# Editing an antibody Fv against a Sphaerotilaceae N-acetyltransferase

The target was an N-acetyltransferase from Sphaerotilaceae, possibly a single domain of it: MNPPVQHNPDQNRFECSLQGALALCQYRRRDGGVDFVHTEVPEALSGQGVAAAMVRQALEWARSEGLSVRPLCSYVASYMRRHPETQDLLERGA

The starting Fv, with VH and VL each numbered sequentially: VH: EVQLLESGGDLIQPGGSLRLSCAASGVTISDDEMSWVRQAPGKGLEWVSIIYLDDFTEYADSVKGRFTISRDNSKNTLYLQMHSLRAEDTAVYYCARNVFLDEDIVWGKGTTVTVSS VL: DIVMTQSPSFLSASVGDRVTITCRASQGVFFFLAWYQQKPGKAPKLLIQAIDILQSGVPSRFSGSGSGTEFTLTISSLQPEDFATYYCQQLFSDPLTFGQGTKVEIK

Predicted complex (target, then binder):
């Protein structure tokens, strides 16, 4: 079952509101790129695949927008390391 | 404001067991990857273990099978359970969280484990 | 395992000097590279993440650069309080290895 992930572009985040709790994956846009800066899952939502679902949708969105990615939070960094199909999104060095 | 405080380090004989604790304040440990890093006397830093947001764990080969990382989110505390301790496990053990851009960097002050007859 | 090799292992410099420390990875680590400072008897302090992102409270004389397998920490004008050991760490692949350290001494 997929957690109900929503993109909140006004607050620069992907989020999942479930059981009265809010999980989020926060980003910051740059010209041609995106930095993922914070991922947070409350204890009440732990173990339900919420972080993975948010990150998967966030990276799909970045791909659809043609954005390169800097994973500046540990979860997104770990996710991209463990999912080689996402690594083409990694921003190349200057 | 953000603090990590390790405890549980002791002098212990080879083959013994210890559990290290890392109490966190000003931060919620379930929101970040948490690591243990150690430093033997006069040596460099050595990564020991990590626990991810989804509770997957990884270990350095030198401790795999003997050490277990865990956390108790209700106590906001990270643990390192150590078994079958060896002289080469003698070190200061630090807990640390990965921190990005808008948050203070936090390493604990360390707790000392000495494994000696 | 990704091996991180720092050079030099130690250096001696005067206050005001520009100091450069190099970290080489045995394979590419993308942006997953951090720099730490450790003073004697103290826990390490994160200086730089993601190659070049300076952490809050770190003096602007510290900077990072590099790509692929070669990375550099630079102190533009060495100060007496910069006497410390510096470590790089790759955060790309477990085990998340550190370089062996670079000890900076003030002449």
């Amino acid at each position: 079952m997929n957690p109900p992930v929503q993109h909140n572009p006004d607050q620069n985040r992907f989020e999942c509101s479930l059981q009265g709790a809010l999980a989020l994956c926060q980003y910051r846009r740059r010209d041609g790129g995106v930095d993922f800066v914070h991922t947070e899952v409350p204890e009440a939502l732990s173990g339900q695949g919420v972080a993975a679902a948010m990150v998967r949708q966030a990276l799909e969105w970045a791909r659809s927008e043609g954005l390169s990615v800097r994973p500046l939070c540990s979860y997104v960094a770990s996710y991209m390391r463990r999912h080689p199909e996402t690594q083409d999104l990694l921003e190349r060095g200057a | 404001e953000v603090q990590l405080l390790e405890s549980g380090g002791d002098l212990i004989q080879p083959g013994g067991s210890l559990r290290l604790s890392c109490a966190a304040s000003g931060v919620t440990i379930s929101d970040d990857e948490m690591s243990w890093v150690r430093q033997a006397p006069g040596k460099g830093l050595e990564w020991v273990s990590i626990i991810y947001l989804d509770d997957f764990t990884e270990y350095a080969d030198s401790v795999k099978g003997r050490f277990t990382i865990s956390r108790d989110n209700s106590k906001n505390t990270l643990y390192l359970q150590m078994h079958s301790l060896r002289a080469e496990d003698t070190a200061v053990y630090y807990c640390a969280r990965n921190v990005f851009l808008d948050e203070d960097i936090v390493w604990g002050k360390g707790t000392t484990v000495t494994v000696s007859s | 395992d990704i091996v991180m090799t720092q050079s030099p292992s130690f250096l001696s410099a005067s206050v005001g000097d520009r100091v450069t420390i190099t970290c080489r990875a045995s394979q590419g680590v993308f942006f997953f590279l951090a720099w730490y400072q450790q003073k004697p008897g103290k826990a390490p302090k994160l200086l730089i993440q993601a190659i070049d992102i300076l952490q809050s409270g770190v003096p602007s004389r510290f900077s990072g650069s590099g790509s692929g397998t070669e990375f550099t920490l630079t102190i533009s004008s060495l100060q007496p309080e910069d006497f410390a050991t510096y470590y790089c760490q790759q955060l790309f692949s477990d085990p998340l290895t550190f370089g062996q350290g670079t000890k900076v001494e003030i002449k």

Every structure and outcome here came from computation, and no affinity was measured.

## Step 1: VH F56Y

VH F56Y was predicted to be harmless but no help, so the starting design stayed. In CDR-H2, both rings only grazed target Arg82, and the added hydroxyl found no partner. Elsewhere, VH Phe100 lost its packing on target Ser74.

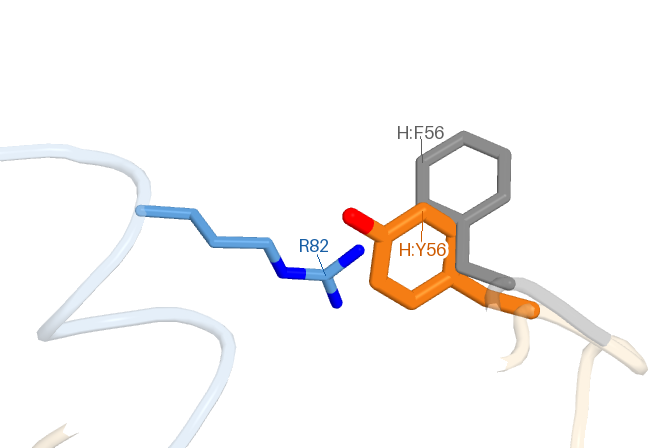
VH F56Y beside target Arg82, with the old side chain in gray, the new one in orange and target residues in blue. In every panel, a dashed line is a polar contact in that particular model; only those that persist from model to model count as bonds in the text.

## Step 2: VH F100P + VL A50K

VH F100P + VL A50K scored below the starting design and was dropped. VH Phe100, in CDR-H3, had rested on target Leu72, Cys73 and Ser74, while VL Ala50 had brushed target Leu72. The edited complex could not be modelled reliably. Proline may have constrained the loop, or lysine may have suited its greasy neighbor poorly.

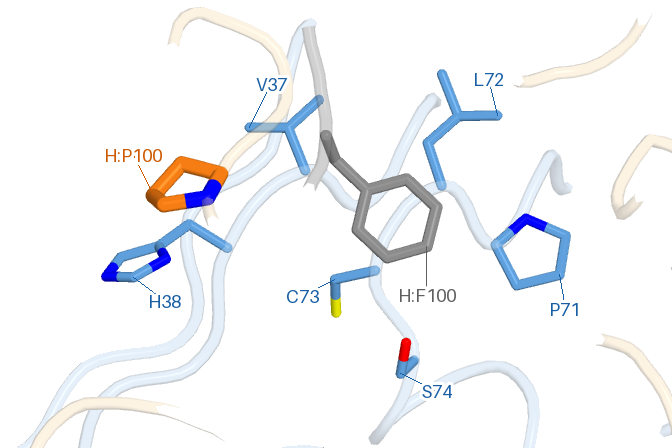
VH F100P with target Leu72, Cys73 and Ser74.

## Step 3: VH Y52I + VL F30I + VL L91T

With VH Y52I + VL F30I + VL L91T, the modelled interaction got weaker, and the edits were discarded. VH Tyr52 had packed on target Ser78 and hydrogen-bonded to Arg81; isoleucine, lacking a hydroxyl, lay against target Tyr75 instead. VL Ile30 still met target Leu90, but the backbone hydrogen bond from VL 91 to target Arg81 disappeared. The pose also shifted, making blame hard to assign.

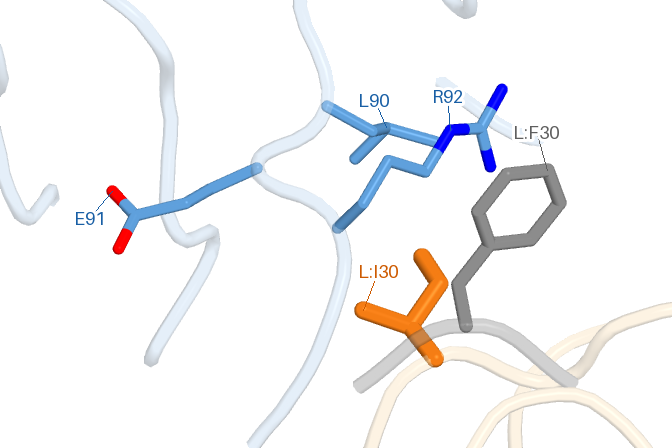
VL F30I near target Leu90, Glu91 and Arg92.

## Step 4: VH F100E + VL D94I

VH F100E + VL D94I was predicted to be helpful and became the best design so far. VH Glu100 kept only the phenylalanine's contact with target Cys73, and VL Ile94, in CDR-L3, gave up a salt bridge to target Arg81. However, VH Leu101 gained a backbone-to-backbone hydrogen bond with target Leu72, and VL Ser67 reached target Gly93. Closer backbone pairing may have outweighed the losses, though neither edit was tested alone.

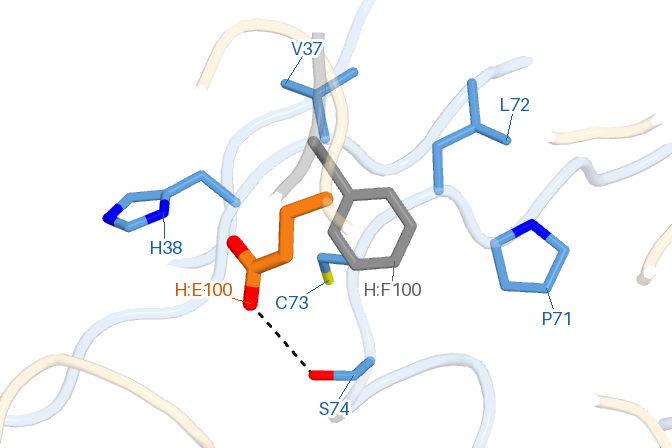
VH F100E with target His38, Leu72, Cys73 and Ser74.

## Step 5: VL F32L

VL F32L strengthened the modelled interaction again and was kept. This CDR-L1 phenylalanine had covered target Pro71, Ala77 and Leu90, whereas leucine touched just Pro71. Around it, VL Gln49 gained a hydrogen bond to the backbone of target Leu72, VL Phe92 packed on target Leu90, and VL Ile94 settled on target Arg81. The smaller hydrophobic side chain probably let its neighbors approach.

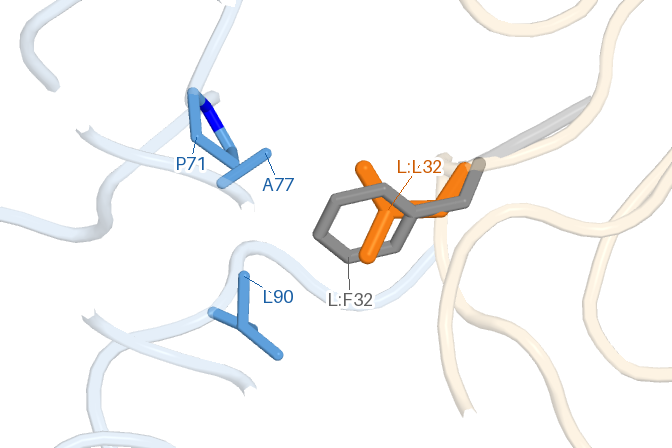
VL F32L among target Pro71, Ala77 and Leu90.

## Step 6: VH E33P + VL L32I + VL S93D

VH E33P + VL L32I + VL S93D scored below the best design so far and was set aside. In CDR-H1, VH Glu33 had hydrogen-bonded to target Ser74 and packed on Ser74 and Tyr75; proline hardly reached Ser74. VL Ile32 stayed on target Pro71, and VL Asp93, like the serine, merely skimmed target Arg81. VL Phe31 also left target Arg92, so several losses could have contributed.

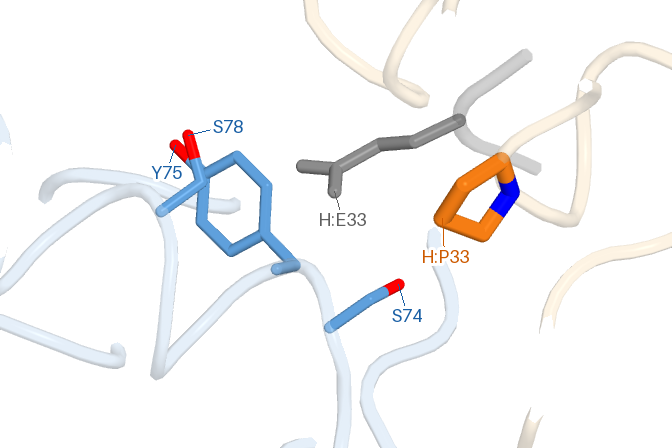
VH E33P near target Ser74, Tyr75 and Ser78.

## Step 7: VL Q49N + VL L96F

VL Q49N + VL L96F was predicted to be harmful and was not kept. At framework position VL 49, the shorter asparagine lost glutamine's hydrogen bond to the backbone of target Leu72, plausibly for lack of reach. VL Phe96 packed on target Arg81, which leucine had only grazed, but VL Ile94 lost that same partner. VL Phe31 and Phe92 also slipped off target Arg92 and Leu90, respectively.

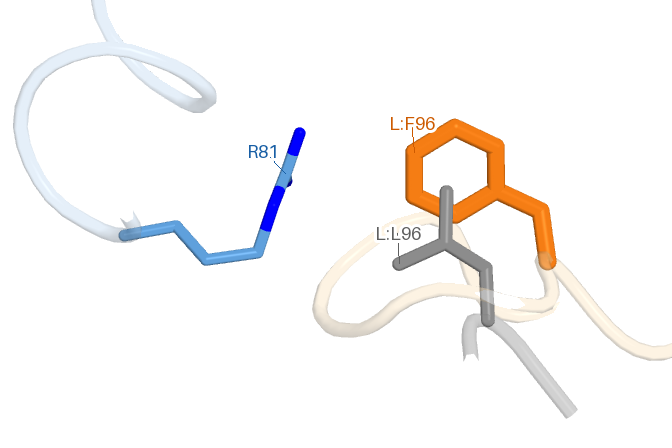
VL L96F beside target Arg81.

## Step 8: VH E33D + VL L32I + VL L96F

The modelled interaction weakened with VH E33D + VL L32I + VL L96F, so the step 5 design stood. VH Asp33 preserved the hydrogen bond to target Ser74 and added one to the Tyr75 backbone. But the β-branched VL Ile32 scarcely met target Pro71. VL Phe96 again packed on target Arg81 as VL Ile94 let go, suggesting that they competed for it.

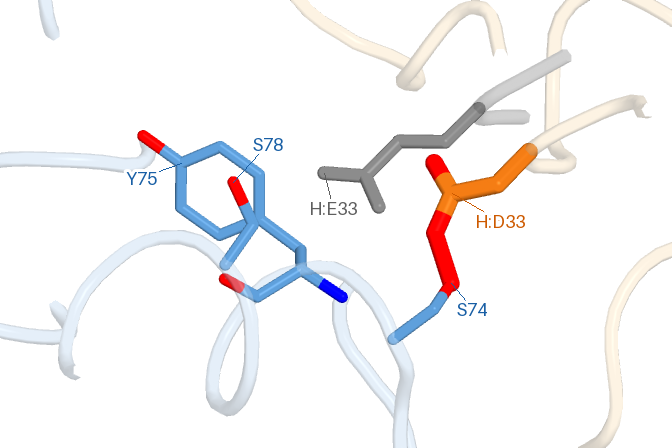
VH E33D near target Ser74, Tyr75 and Ser78.

## Step 9: VH F56Y

Retried in the newer background, VH F56Y scored about level with the best design so far and was not adopted. VH Phe56 now packed on target Arg82, and tyrosine did likewise. The ring apparently supplied the contact, with the hydroxyl adding nothing.

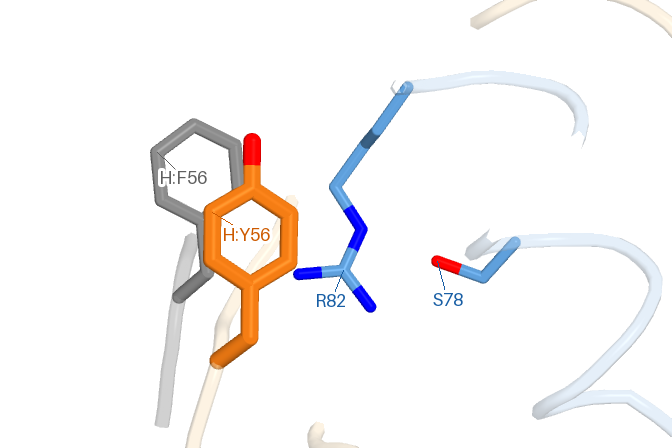
VH F56Y with target Ser78 and Arg82.

## Step 10: VL L32K

VL L32K made the modelled interaction much weaker and was rejected. Where leucine had packed on target Pro71, lysine hydrogen-bonded to that residue's backbone and lay against target Ala77. Meanwhile, VL Gln49 lost its bond to the backbone of target Leu72. The new hydrogen bond probably could not repay the cost of placing a charge in this nonpolar patch.

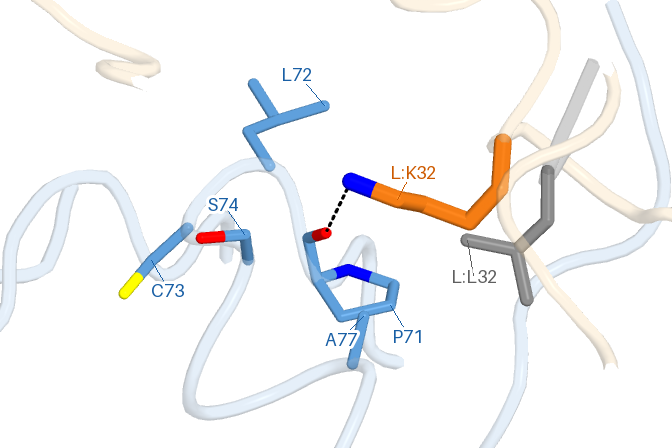
VL L32K with target Pro71, Leu72 and Ala77.

## Step 11: VH E33W

VH E33W scored below the best design so far, and glutamate stayed. Tryptophan still hydrogen-bonded to and packed on target Ser74, but it lost contact with Tyr75. A hydrogen bond between VH Glu100 and target His38 went too. The bulky indole may have disturbed the fit of nearby CDR-H3.

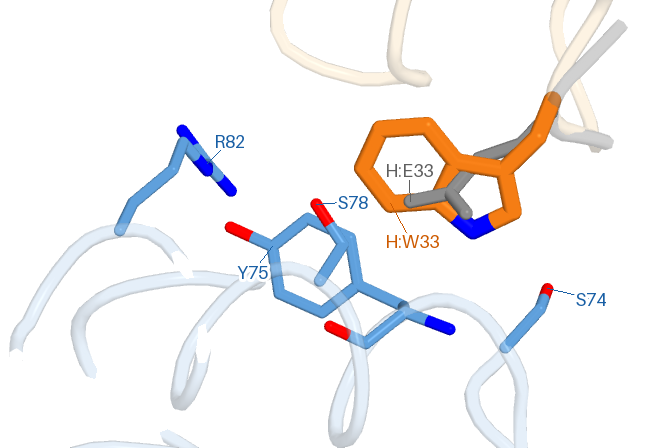
VH E33W near target Ser74, Tyr75 and Ser78.

## Step 12: VH D54L + VL F31K + VL F92L

VH D54L + VL F31K + VL F92L was predicted to be very harmful and was abandoned. VH Asp54 had packed on target Tyr75 and formed a salt bridge with Arg82. VL Phe31 had covered target Arg70 and Glu91 through Gly93, and VL Phe92 had met target Gln87 and Leu90.

The Fv now adopted a different pose, with VH Leu54 on target Ala77 and Leu90, VL Lys31 on target Glu40, and VL Leu92 on target Val37. Removing the salt bridge or introducing lysine among arginines might have disfavored the original arrangement.

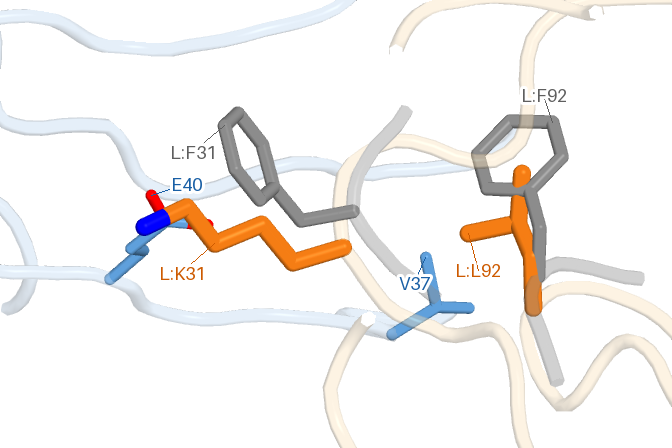
VL F31K + VL F92L near target Val37 and Glu40, with the old binder laid onto the new pose.

## Step 13: VL L32N + VL L91Y

VL L32N + VL L91Y weakened the modelled interaction and went no further. VL Tyr91 retained the leucine's hydrogen bond to target Arg81, which used the binder's backbone. VL Asn32 had little contact with target Pro71, and VL Gln49 again lost its bond to target Leu72. The resemblance to step 10 suggested that VL 32 tolerated polar residues poorly, though the tyrosine may have contributed.

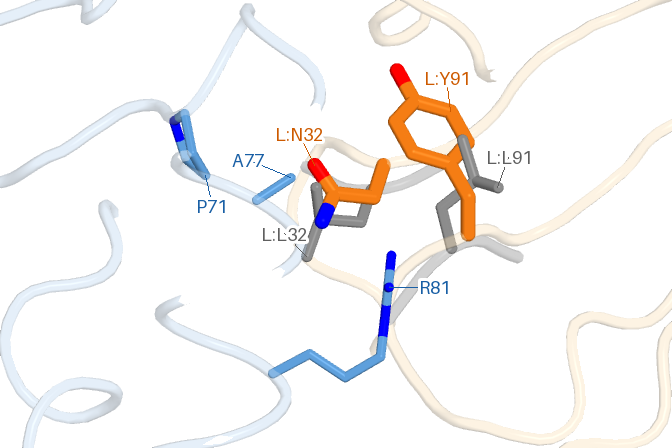
VL L32N + VL L91Y with target Pro71, Ala77 and Arg81.

## Step 14: VL F31N + VL F92L

VL F31N + VL F92L scored above the step 5 design and replaced it. Where VL Phe31 had offered only packing, asparagine hydrogen-bonded to the backbones of target Val69 and Glu91, paired its own backbone with Glu91, and still packed on Arg70 and Glu91. A small amide seemed well suited to this exposed main chain.

VL Leu92 touched target Gln87 and Leu90 more lightly than phenylalanine had. VL Leu32 reached target Leu90, VL Ile51 met target Gly93, and VL Asp52 formed a salt bridge with target Arg70. The pair prevailed even though VH Glu33 lost its contacts with target Ser74 and Tyr75.

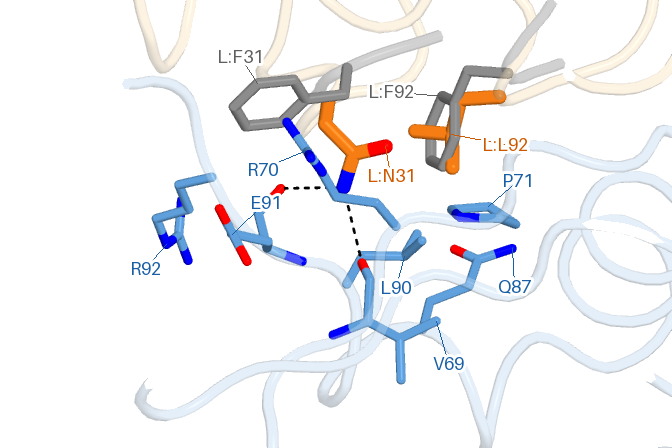
VL F31N + VL F92L with target Val69, Arg70, Gln87, Leu90 and Glu91.

## Step 15: VH L101F + VH D102G + VL F30Y

VH L101F + VH D102G + VL F30Y was predicted to be helpful, and all three edits were carried forward. VH Phe101 kept leucine's packing on target Val37 and Leu72 and its backbone bond to Leu72, while extending to target Arg28. VH Gly102 surrendered a salt bridge to that arginine. VL Tyr30 lay on target Leu90 and Arg92 as before, and VH Glu100 gained packing on target Ser74. The larger ring, perhaps accommodated by a more flexible loop, offered a plausible explanation.

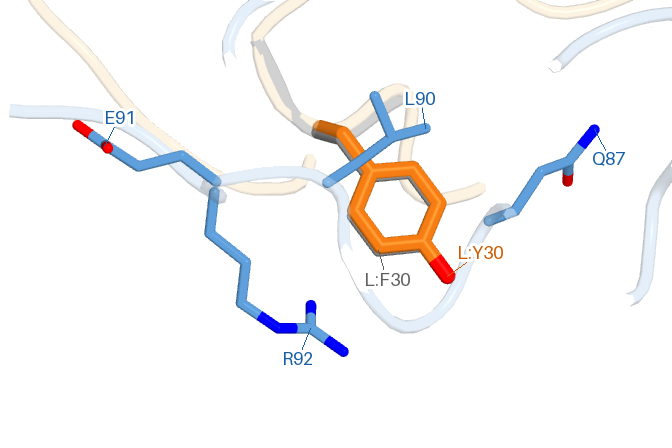
VL F30Y near target Leu90 and Arg92.

## Step 16: VH D31F + VL L96Q

VH D31F + VL L96Q scored far below the best design so far and was dropped. VH Asp31 had no stable partner, whereas phenylalanine reached target Pro42 and Glu43. VL Gln96 largely lost leucine's packing on target Arg81. Nearby contacts reshuffled: VH Glu33 switched its hydrogen bond from target Ser78 to Ser74, and VH Tyr52 left target Arg82 to bond with Arg81. These changes did not clearly explain so large a decline.

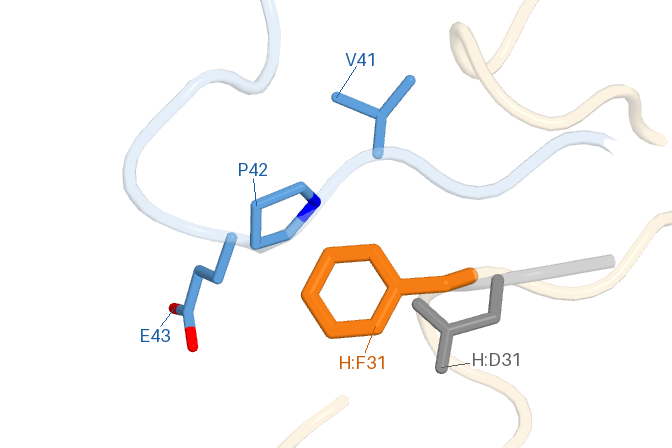
VH D31F beside target Val41, Pro42 and Glu43.

## Step 17: VL Y30F + VL I53R + VL L92I

With VL Y30F + VL I53R + VL L92I, the modelled interaction got weaker, and the step 15 design remained. VL Phe30 kept the tyrosine's contacts and added target Gln87, which VL 92 also continued to touch. In CDR-L2, VL Ile53 had packed on target Arg70 and Leu72; arginine instead brought positive charge near target Arg28 and Arg70. Repulsion was a likely cause, although VH Glu100 also traded its hydrogen bonds with target Ser74 for one with His38.

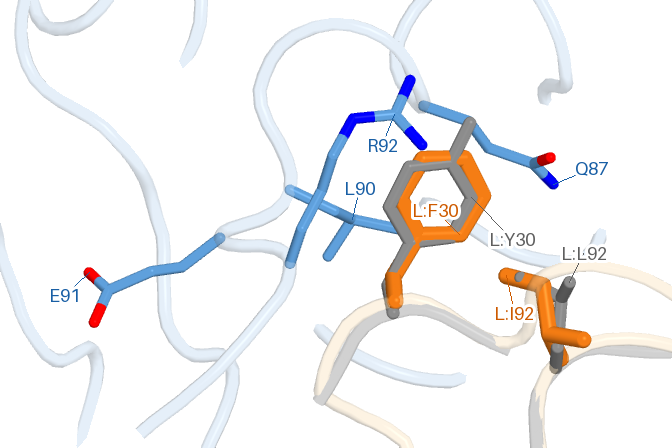
VL Y30F + VL L92I with target Gln87, Leu90 and Arg92.

## Step 18: VH N98M + VL L32F + VL L91P

VH N98M + VL L32F + VL L91P was predicted to be strongly harmful and was rejected. VH Met98 lost asparagine's faint contact with target Ser74, while VL Pro91 preserved the backbone bond to target Arg81. VL Phe32 added target Ala77 to leucine's contacts with Pro71 and Leu90, but VL Asn31 lost its hydrogen bonds to the backbones of target Val69 and Glu91. The returning ring may have crowded its neighbor, though proline could also have altered the fit.

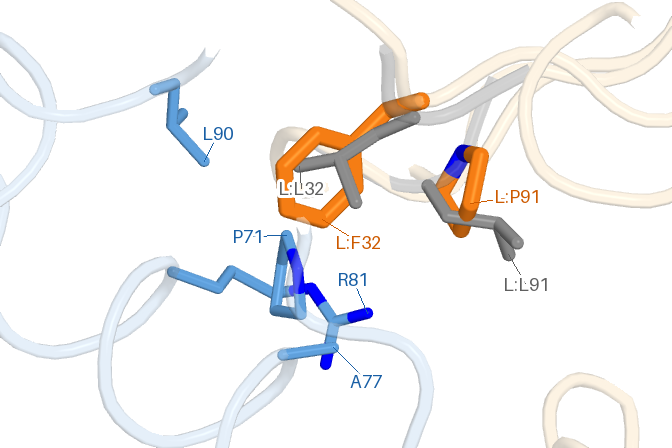
VL L32F + VL L91P with target Pro71, Ala77, Arg81 and Leu90.

## What this target wants from a binder

The step 15 design was the best overall, scoring far above the start with a confidently predicted interface. It carried VH F100E + L101F + D102G and VL F30Y + F31N + F32L + F92L + D94I.

Its sequences: VH: EVQLLESGGDLIQPGGSLRLSCAASGVTISDDEMSWVRQAPGKGLEWVSIIYLDDFTEYADSVKGRFTISRDNSKNTLYLQMHSLRAEDTAVYYCARNVEFGEDIVWGKGTTVTVSS VL: DIVMTQSPSFLSASVGDRVTITCRASQGVYNLLAWYQQKPGKAPKLLIQAIDILQSGVPSRFSGSGSGTEFTLTISSLQPEDFATYYCQQLLSIPLTFGQGTKVEIK

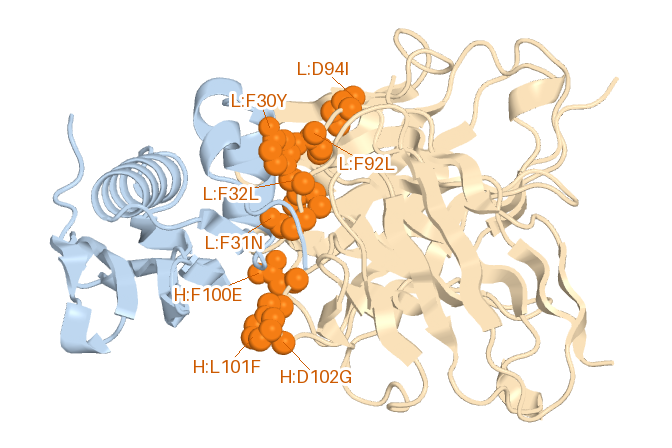
The final complex, with the target in pale blue, the binder in pale orange and side chains that differ from the start as orange spheres.

The predictions favored hydrogen bonds to the target's exposed backbone: VL Asn31 to Val69 and Glu91, VL Gln49 and the VH 101 backbone to Leu72, and VH Glu100 to Ser74. Nonpolar packing surrounded these bonds, with VH Phe101 on target Val37 and Leu72, VL Ile53 on target Leu72, and a ring at VL 30 on target Leu90. Leucine at VL 32, against target Pro71, was the only gain traced to a single edit.

Around the target's arginines, the models favored acids or packing side chains. VL Asp52 paired with target Arg70 and VH Asp54 with target Arg82, which also accepted either ring tried at VH 56. VL Ile94 and Leu96 lay against target Arg81, while VH Glu33 and Tyr52 met target Ser78.

The clearest things to avoid were lysine at VL 32 and tryptophan at VH 33. With less certainty, the predictions also disfavored other replacements for VL Leu32, positive charge at VL 31 or 53, a shorter side chain at VL 49, and phenylalanine or glutamine at VL 96.